Mutations in an antibody Fv modelled against an ArsR family regulator

The target is an ArsR family transcriptional regulator from Nitrososphaerota: MDWPILTIVVVRDRLKQAILVAVADKEMMKIIECATVHPKSVISIIKETGISHSTAYRKIKWMLEEGLLFTEKIEITPDGKKFSLFKSTLKSIEIKYHEGKMTVQVEYNVNVLERTAERLFSLGPD

The starting Fv, with VH and VL each numbered sequentially, is: VH: QVQLVQSGAEVKKPGASVKVSCKASGYTFTSRSINWVRQAPGQGLEWMGWIDPTFDESDYAQKVQGRVTMTADTSTSTAYMDLRSLRSDDTAVYYCARNNYGPFESGMDVWGQGTTVTVSS VL: DIVMTQTPLSLSVTPGQPASISCKSSQSLVDDDVTGSFYWYLQKPGQPPQLLIYETSNRFSGVPDRFSGSGSGTDFTLKISRVEAEDVGIYYCMQETSDSATFGQGTKVEIK

Predicted starting complex, target first:
């Protein structure tokens, strides 16, 4: 018998603001949707979303910095070229506005404890 | 102070190659991509391509596809545009320009001073 | 490639009067499957180009509010509510989609 694990988490101020920015942005929502189930390269995201290269790279860089996307793995082509596969950090997003208060609750697409120790602390400037 | 400083003017013969450099300063070089745009004498602007230093990805305008290579050296914060098999109609001023930063601002916000390349027999 | 066609190619304006530049793309920049971006650049005499308008209607930092951009689909317009001497130069529209980036042929604005 598998135990369902409900990991709805109220997010901190920086990530909360990043989520609010992203859900209001049609292009960022397309990127999130495109990369929620399966990890995607930047080129695959561009092809599937129709977003211009310049805009896609700019927004993906920002989303990686803010923790909305993460690098799930790196692949190598037969000719030795490396490319990253990105995935949405978030599986679900709930925004509630009630009597002047706004809360954001999320379900993570990855194990939060493992990700916090290994991924979130490794999201440096490079 | 954000700057893009380009290499000096070049005079070449048809069939030769030219490599123009674009040194960035005043910002984190890998945070933004670099476009290359040229302008023939008395003519308009022509986009040639761009390079993203973080993802090591580039894309080129169809007119120059196969003759151009755009690269970036992150250790020196320098972008390069190498144009081969030069023809007289490649005579132009070549500009590098960085893309804007952030989730909502776009466009080429900082431009180099331009590099004149003259191709003559 | 998407062709960007500007009209007029040259414009002579009395100081303080309005000016309008049209730019038309050969295909729509925005529909259900395509999200393109549209820009206006100004090249003053002897200078590199400078960004005026990004994403159709947003003024870049430091651009005076007499400049405004509008449009959608295939039709885009730059308006200058009152032309000043410092506005002299060549104005270029530019599109960017997932497939290409192209400039219009330019519109030279002069003071008469």
């Amino acid at each position: 018998m598998d135990w369902p694990i409900l990991t709805i988490v109220v997010v901190r101020d920086r990530l909360k603001q990043a989520i609010l920015v992203a859900v209001a942005d049609k292009e960022m929502m397309k990127i999130i949707e495109c990369a929620t189930v399966h990890p995607k390269s930047v080129i695959s995201i561009i092809k599937e979303t129709g977003i211009s290269h310049s805009t896609a790279y700019r927004k993906i860089k920002w989303m990686l910095e803010e923790g909305l996307l993460f690098t799930e793995k790196i692949e190598i082509t037969p000719d030795g070229k490396k490319f990253s596969l990105f995935k949405s950090t978030l599986k679900s997003i709930e925004i509630k506005y009630h009597e002047g208060k706004m809360t954001v609750q999320v379900e993570y697409n990855v194990n939060v404890l493992e990700r916090t120790a290994e991924r979130l602390f490794s999201l440096g400037p490079d | 102070q954000v700057q893009l400083v380009q290499s000096g003017a070049e005079v070449k013969k048809p069939g030769a190659s030219v490599k123009v450099s674009c040194k960035a300063s005043g910002y984190t070089f890998t945070s933004r991509s670099i476009n290359w745009v040229r302008q023939a004498p008395g003519q308009g602007l022509e986009w040639m391509g761009w390079i993203d230093p973080t993802f090591d990805e580039s894309d080129y305008a169809q007119k120059v596809q196969g003759r151009v290579t755009m690269t970036a050296d992150t250790s020196t914060s320098t972008a390069y545009m190498d144009l081969r098999s030069l023809r007289s109609d490649d005579t132009a001023v070549y500009y590098c320009a960085r893309n804007n930063y952030g989730p909502f601002e776009s466009g080429m916000d900082v431009w180099g001073q331009g590099t004149t390349v003259t191709v003559s027999s | 490639d998407i062709v960007m066609t500007q009209t007029p190619l040259s414009l002579s304006v009395t100081p303080g009067q309005p000016a309008s530049i049209s730019c038309k793309s050969s295909q729509s920049l925005v529909d259900d499957d395509v999200t393109g971006s549209f820009y206006w650049y100004l090249q003053k005499p002897g200078q590199p180009p400078q960004l005026l308008i990004y994403e159709t209607s947003n003024r870049f930092s430091g651009v005076p509010d007499r400049f405004s951009g509008s449009g959608s689909g295939t039709d885009f317009t730059l308006k200058i509510s009152r032309v000043e001497a410092e506005d002299v130069g060549i104005y270029y529209c530019m599109q960017e989609t997932s497939d290409s980036a192209t400039f219009g042929q330019g519109t030279k604005v002069e003071i008469k």

All structures described here, and every gain, loss or lack of change in affinity, are computed estimates rather than measurements.

Design 1 combines VH S31→Q, VH S106→T and VL E96→R. The two serines only graze target K61 and R58, respectively, while the glutamate rests against target S52. Predicted affinity falls sharply, and the starting Fv remains the working design. The variant cannot be placed reliably on the target, and the loss cannot be assigned to any one mutation.

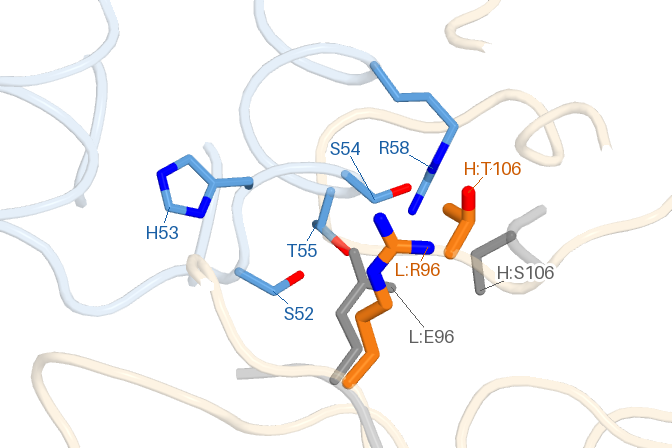
VL E96→R and VH S106→T, overlaid on the earlier pose, with old side chains in gray, new ones in orange and target S52, H53, S54, T55 and R58 in blue. Throughout, dashed lines are the polar contacts of just the one model drawn; some don't hold up in repeat predictions, and the text doesn't count them.

Design 2 makes VL E96→R alone, beside target S52. It is expected to be a weaker binder and is not kept. Its pose is also uncertain, but the loss is smaller than in design 1, suggesting that one or both VH mutations add to the penalty there.

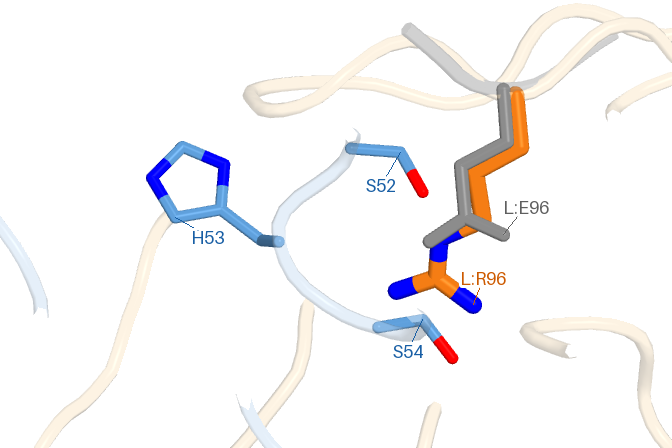
VL E96→R, overlaid on the earlier pose, with target S52, H53 and S54.

Design 3 introduces VH F55→V in CDR-H2, where the phenylalanine lies against target V42, Y57, K61, L64 and F86. The mutation is computed to be strongly unfavorable and is dropped. No reliable complex emerges. Valine is hydrophobic too, but probably too short to cover this broad, largely nonpolar patch.

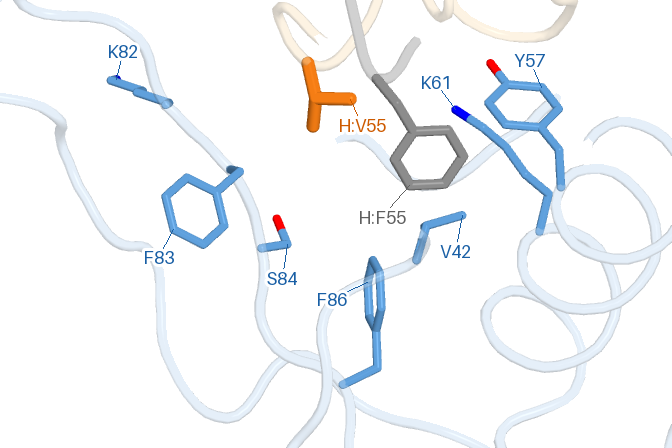
VH F55→V among target residues including V42, Y57, K61 and F86.

Design 4 returns to the CDR-L3 contact with target S52 through VL E96→S. Predicted affinity decreases greatly, so glutamate stays. The binding geometry is unresolved. Since serine costs more than the oppositely charged arginine, charge alone is an unlikely explanation, and side-chain length may also matter.

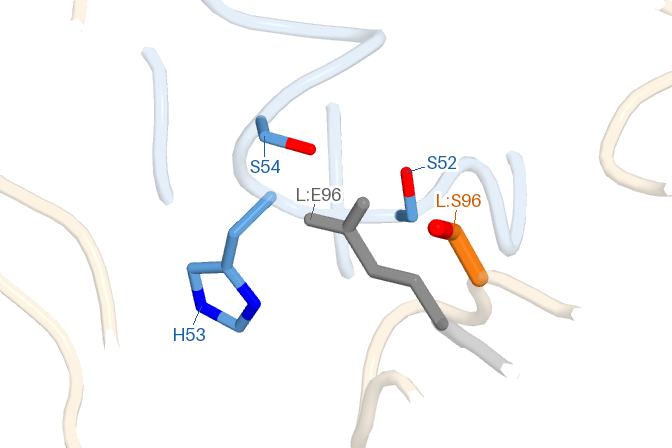
VL E96→S beside target S52, H53 and S54.

Design 5 carries VH N100→G in CDR-H3, where the asparagine makes only marginal contact with target R58. Predicted affinity rises, and this becomes the working design. Glycine is just as peripheral to target R58. Elsewhere, VH E57 gains a hydrogen bond to target Y57, and VH F104 loses contact with target D25. Glycine allows unusual backbone angles and may let the loop settle with less strain, although the local contacts do not explain the gain.

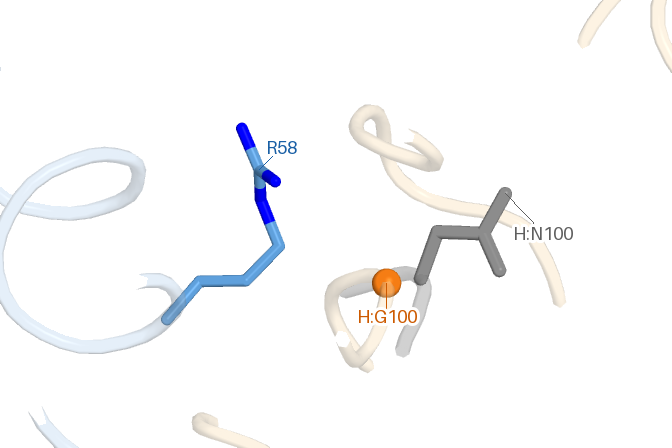
VH N100→G near target R58.

Design 6 tests VH Y101→R. The tyrosine leans on target W62 and hydrogen-bonds to target E65. Predicted affinity is essentially unchanged, and the working design keeps tyrosine. Arginine forms a salt bridge with target E65 but gives up the tryptophan contact, while VL T35 loses hydrogen bonds to target K30 and G50. The gains and losses plausibly cancel.

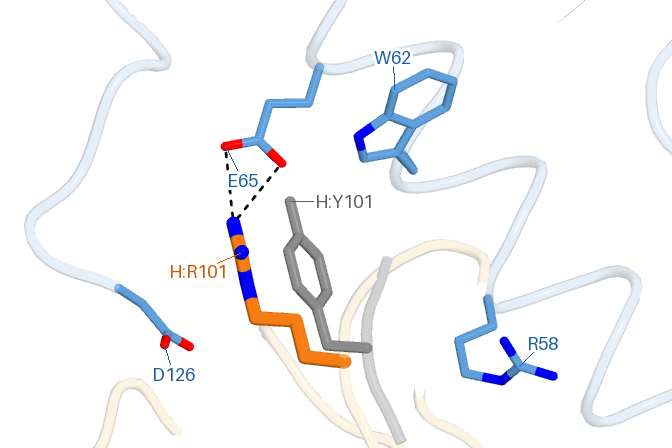
VH Y101→R with target R58, W62, E65 and D126.

Design 7 alters CDR-H3 with VH N99→P, G102→S and F104→E. The asparagine brushes target S54, the glycine makes a backbone hydrogen bond with target R58, and the phenylalanine sits on target V21. The variant is expected to be a much weaker binder and is set aside. It has no dependable pose. Proline could distort the loop, serine could crowd it, and glutamate brings charge to a nonpolar contact, but these effects are not separated.

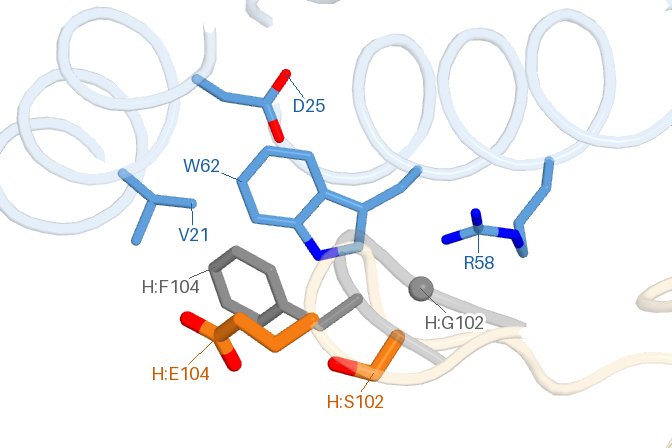
VH G102→S and F104→E with target V21, D25, R58 and W62.

Design 8 makes only VH N99→Y, enlarging the residue that lightly touches target S54. Predicted affinity decreases, and asparagine is retained. The tyrosine does pack against target S54 and R58, so added contact is not sufficient. A bulky ring may fit poorly among these polar side chains.

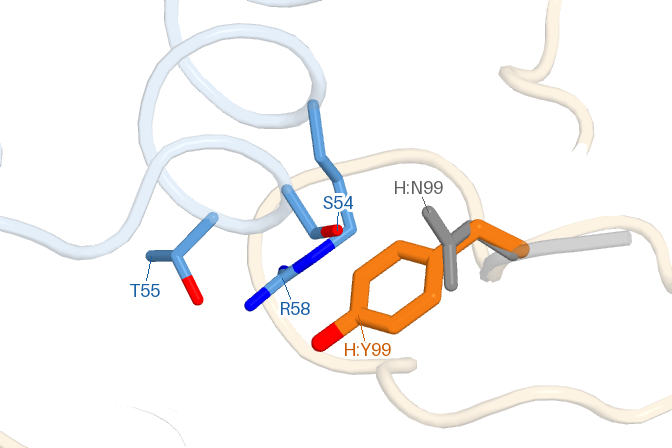
VH N99→Y with target S54, T55 and R58.

Design 9 combines VH T54→E, VH Y101→R and VL A101→S. The threonine scarcely reaches target K61, the tyrosine engages target W62 and E65, and the alanine has no persistent target contact. The combination is computed to be favorable, and all three mutations enter the working design. VH E54 now lies along target K61 and forms a salt bridge with it, VH R101 pairs with target E65, and VL S101 still lacks a steady partner. VH F104 gains contact with target M28, while a few contacts lapse, including the VL S98 backbone hydrogen bond to target H53. Given design 6, the new charge pair with target K61 is the likeliest source of the gain, though it is not tested alone.

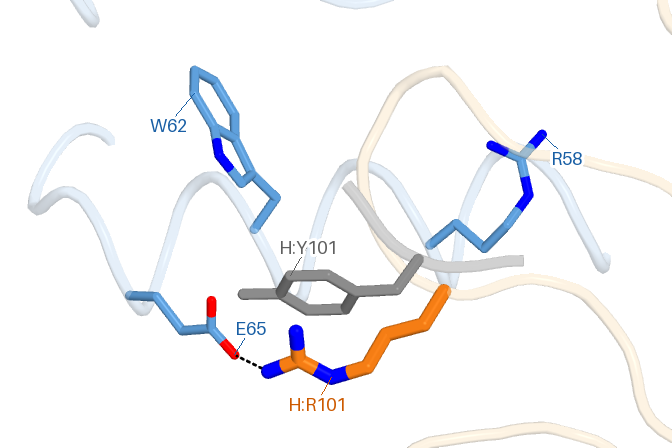
VH Y101→R in design 9, with target R58, W62 and E65.

Design 10 introduces VH G102→Q at the backbone hydrogen bond to target R58. Predicted affinity falls steeply, and glycine is kept. The model finds no convincing placement for the variant. The loop probably approaches the target helix too closely, or turns too tightly, to accept a long side chain here.

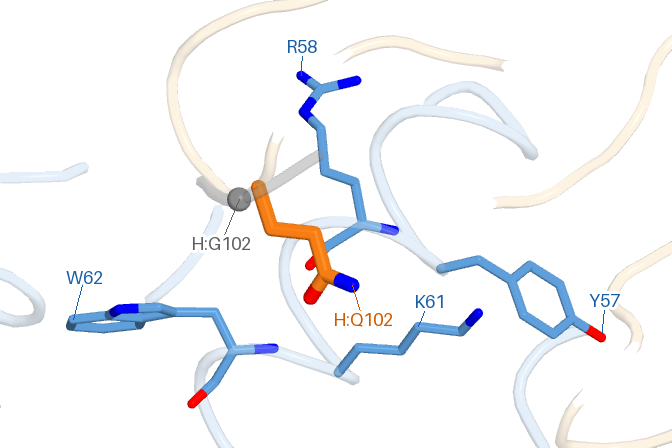
VH G102→Q with target Y57, R58, K61 and W62.

Design 11 makes the reversion VH R101→Y, replacing the arginine paired with target E65. The effect is computed to be about neutral, so arginine stays. Tyrosine hydrogen-bonds to target E65 and rests against target K61 and W62. The two residues again appear interchangeable, which implies that the gain in design 9 does not depend on arginine.

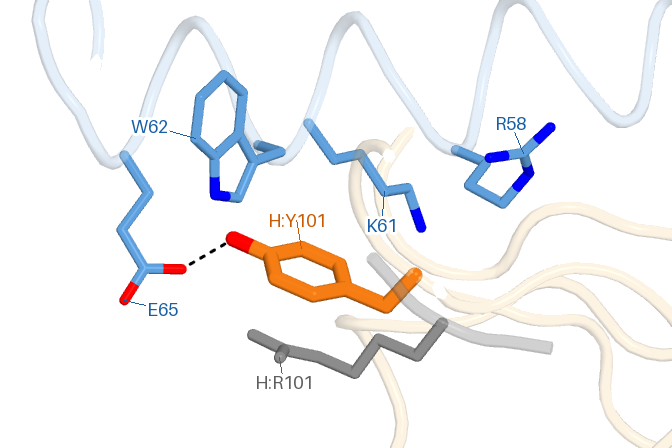
VH R101→Y with target R58, K61, W62 and E65.

Design 12 carries VH S33→T in CDR-H1, where the serine makes no consistent contact with the target. Predicted affinity increases, and the mutation is carried forward. Threonine packs against target Y57. In addition, VH W50 and E57 reach target I43 and VH N99 settles against target S54, although VH D59 leaves target H53. The extra methyl group may fill a small gap beside the tyrosine ring and tighten the surrounding interface.

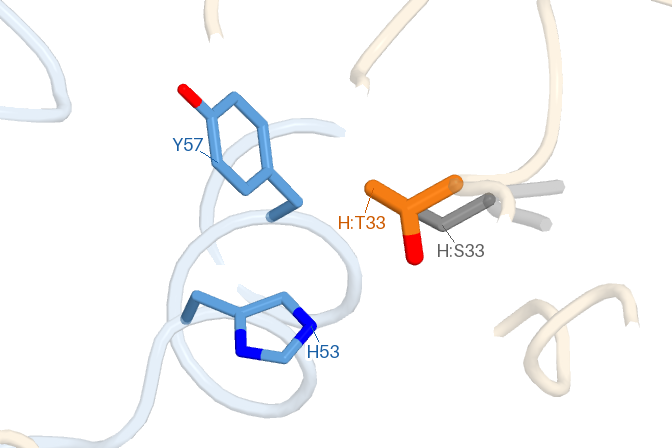
VH S33→T with target H53 and Y57.

Design 13 tests VH D52→L in CDR-H2. The aspartate touches target Y57 and forms a salt bridge with target K61. A large decrease in predicted affinity follows, and the mutation is discarded. Leucine contacts target V42 and Y57, but target K61 loses the salt bridge, its hydrogen bond to the VH T30 backbone and its packing with VH F55. New hydrogen bonds to target H53 and Y57 apparently do not compensate, suggesting that the aspartate organizes the contacts around the lysine.

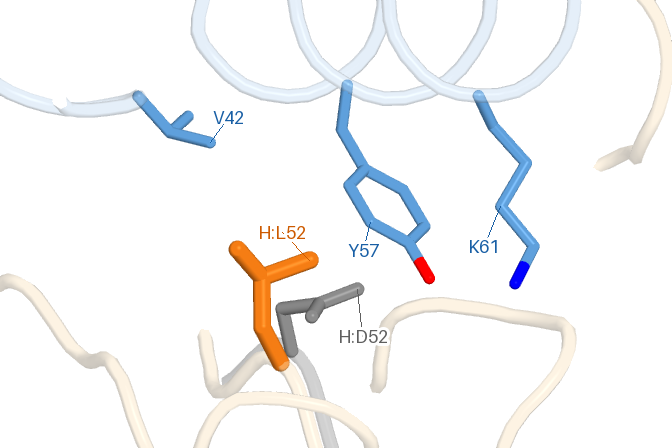
VH D52→L with target V42, Y57 and K61.

Design 14 combines VH G100→N, VH G102→N and VL S98→F. The first glycine skims target R58, the second hydrogen-bonds to it through the backbone, and the serine lies against target G50. Together the mutations are computed to be unfavorable, and none is adopted. All three contacts persist and a few are added elsewhere, while VH P103 loses its packing on target M28. Replacing the glycines is a plausible cause, in line with designs 5 and 10, but the phenylalanine may also contribute.

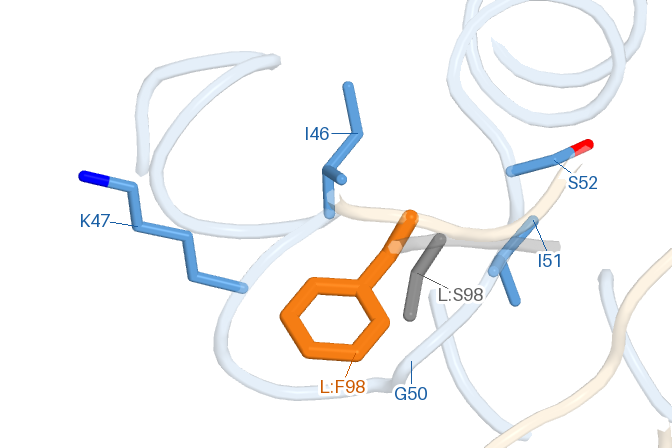
VL S98→F with target I46, K47, G50, I51 and S52.

Design 15 combines VH W50→V, VL E96→S and VL S98→V. The tryptophan spans target I43, H53 and Y57, the glutamate touches target S52 and hydrogen-bonds to target S54, and the serine contacts target G50. This variant is expected to be a far weaker binder and is not kept. Its position on the target is uncertain. VL E96→S is already costly in design 4, and removing the large indole ring may compound the loss.

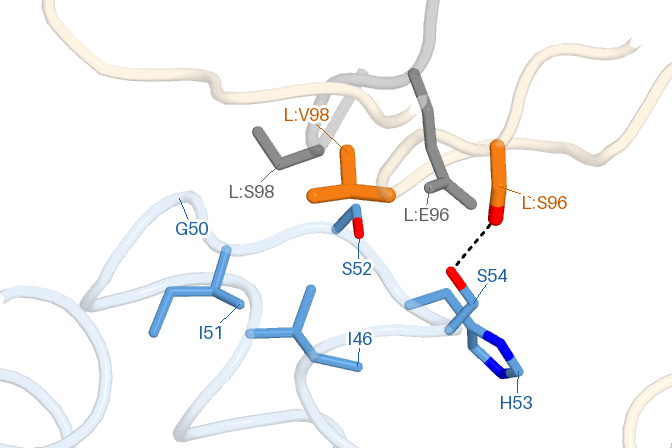
VL S98→V and E96→S with target I46, G50, I51, S52, H53 and S54.

The best design overall is design 12, which is expected to be a much stronger binder than the starting Fv. It carries VH S33→T, T54→E, N100→G and Y101→R, together with VL A101→S, and its sequence is: VH: QVQLVQSGAEVKKPGASVKVSCKASGYTFTSRTINWVRQAPGQGLEWMGWIDPEFDESDYAQKVQGRVTMTADTSTSTAYMDLRSLRSDDTAVYYCARNGRGPFESGMDVWGQGTTVTVSS VL: DIVMTQTPLSLSVTPGQPASISCKSSQSLVDDDVTGSFYWYLQKPGQPPQLLIYETSNRFSGVPDRFSGSGSGTDFTLKISRVEAEDVGIYYCMQETSDSSTFGQGTKVEIK

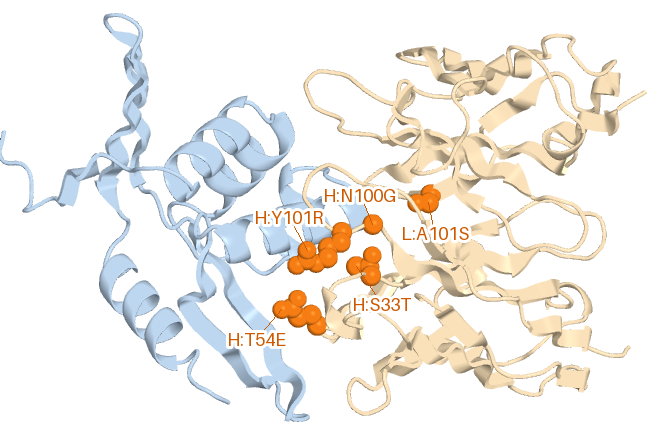
The final complex, with the target in pale blue, the Fv in pale orange and side chains that differ from the start as orange spheres.

The predictions favor a binder centered on the target helix bearing H53, S54, Y57, R58, K61 and E65. Target Y57 and its nonpolar neighbors suit aromatic residues at VH 55 and probably VH 50, with threonine at VH 33 completing the packing. Target K61 favors acidic partners, namely aspartate at VH 52 and probably glutamate at VH 54. Target E65 accepts either arginine or tyrosine at VH 101.

Near target R58, the predictions favor glycine at VH 100 and 102, followed by the nonpolar VH P103 and F104 over target V21, M28 and W62. At VL 96, glutamate is the best of the residues tried beside target S52 and S54. The predictions argue against shrinking VH F55, making VH D52 hydrophobic, replacing VL E96 with serine or arginine, and adding bulk at VH 99 or 102, even where a larger residue adds contacts.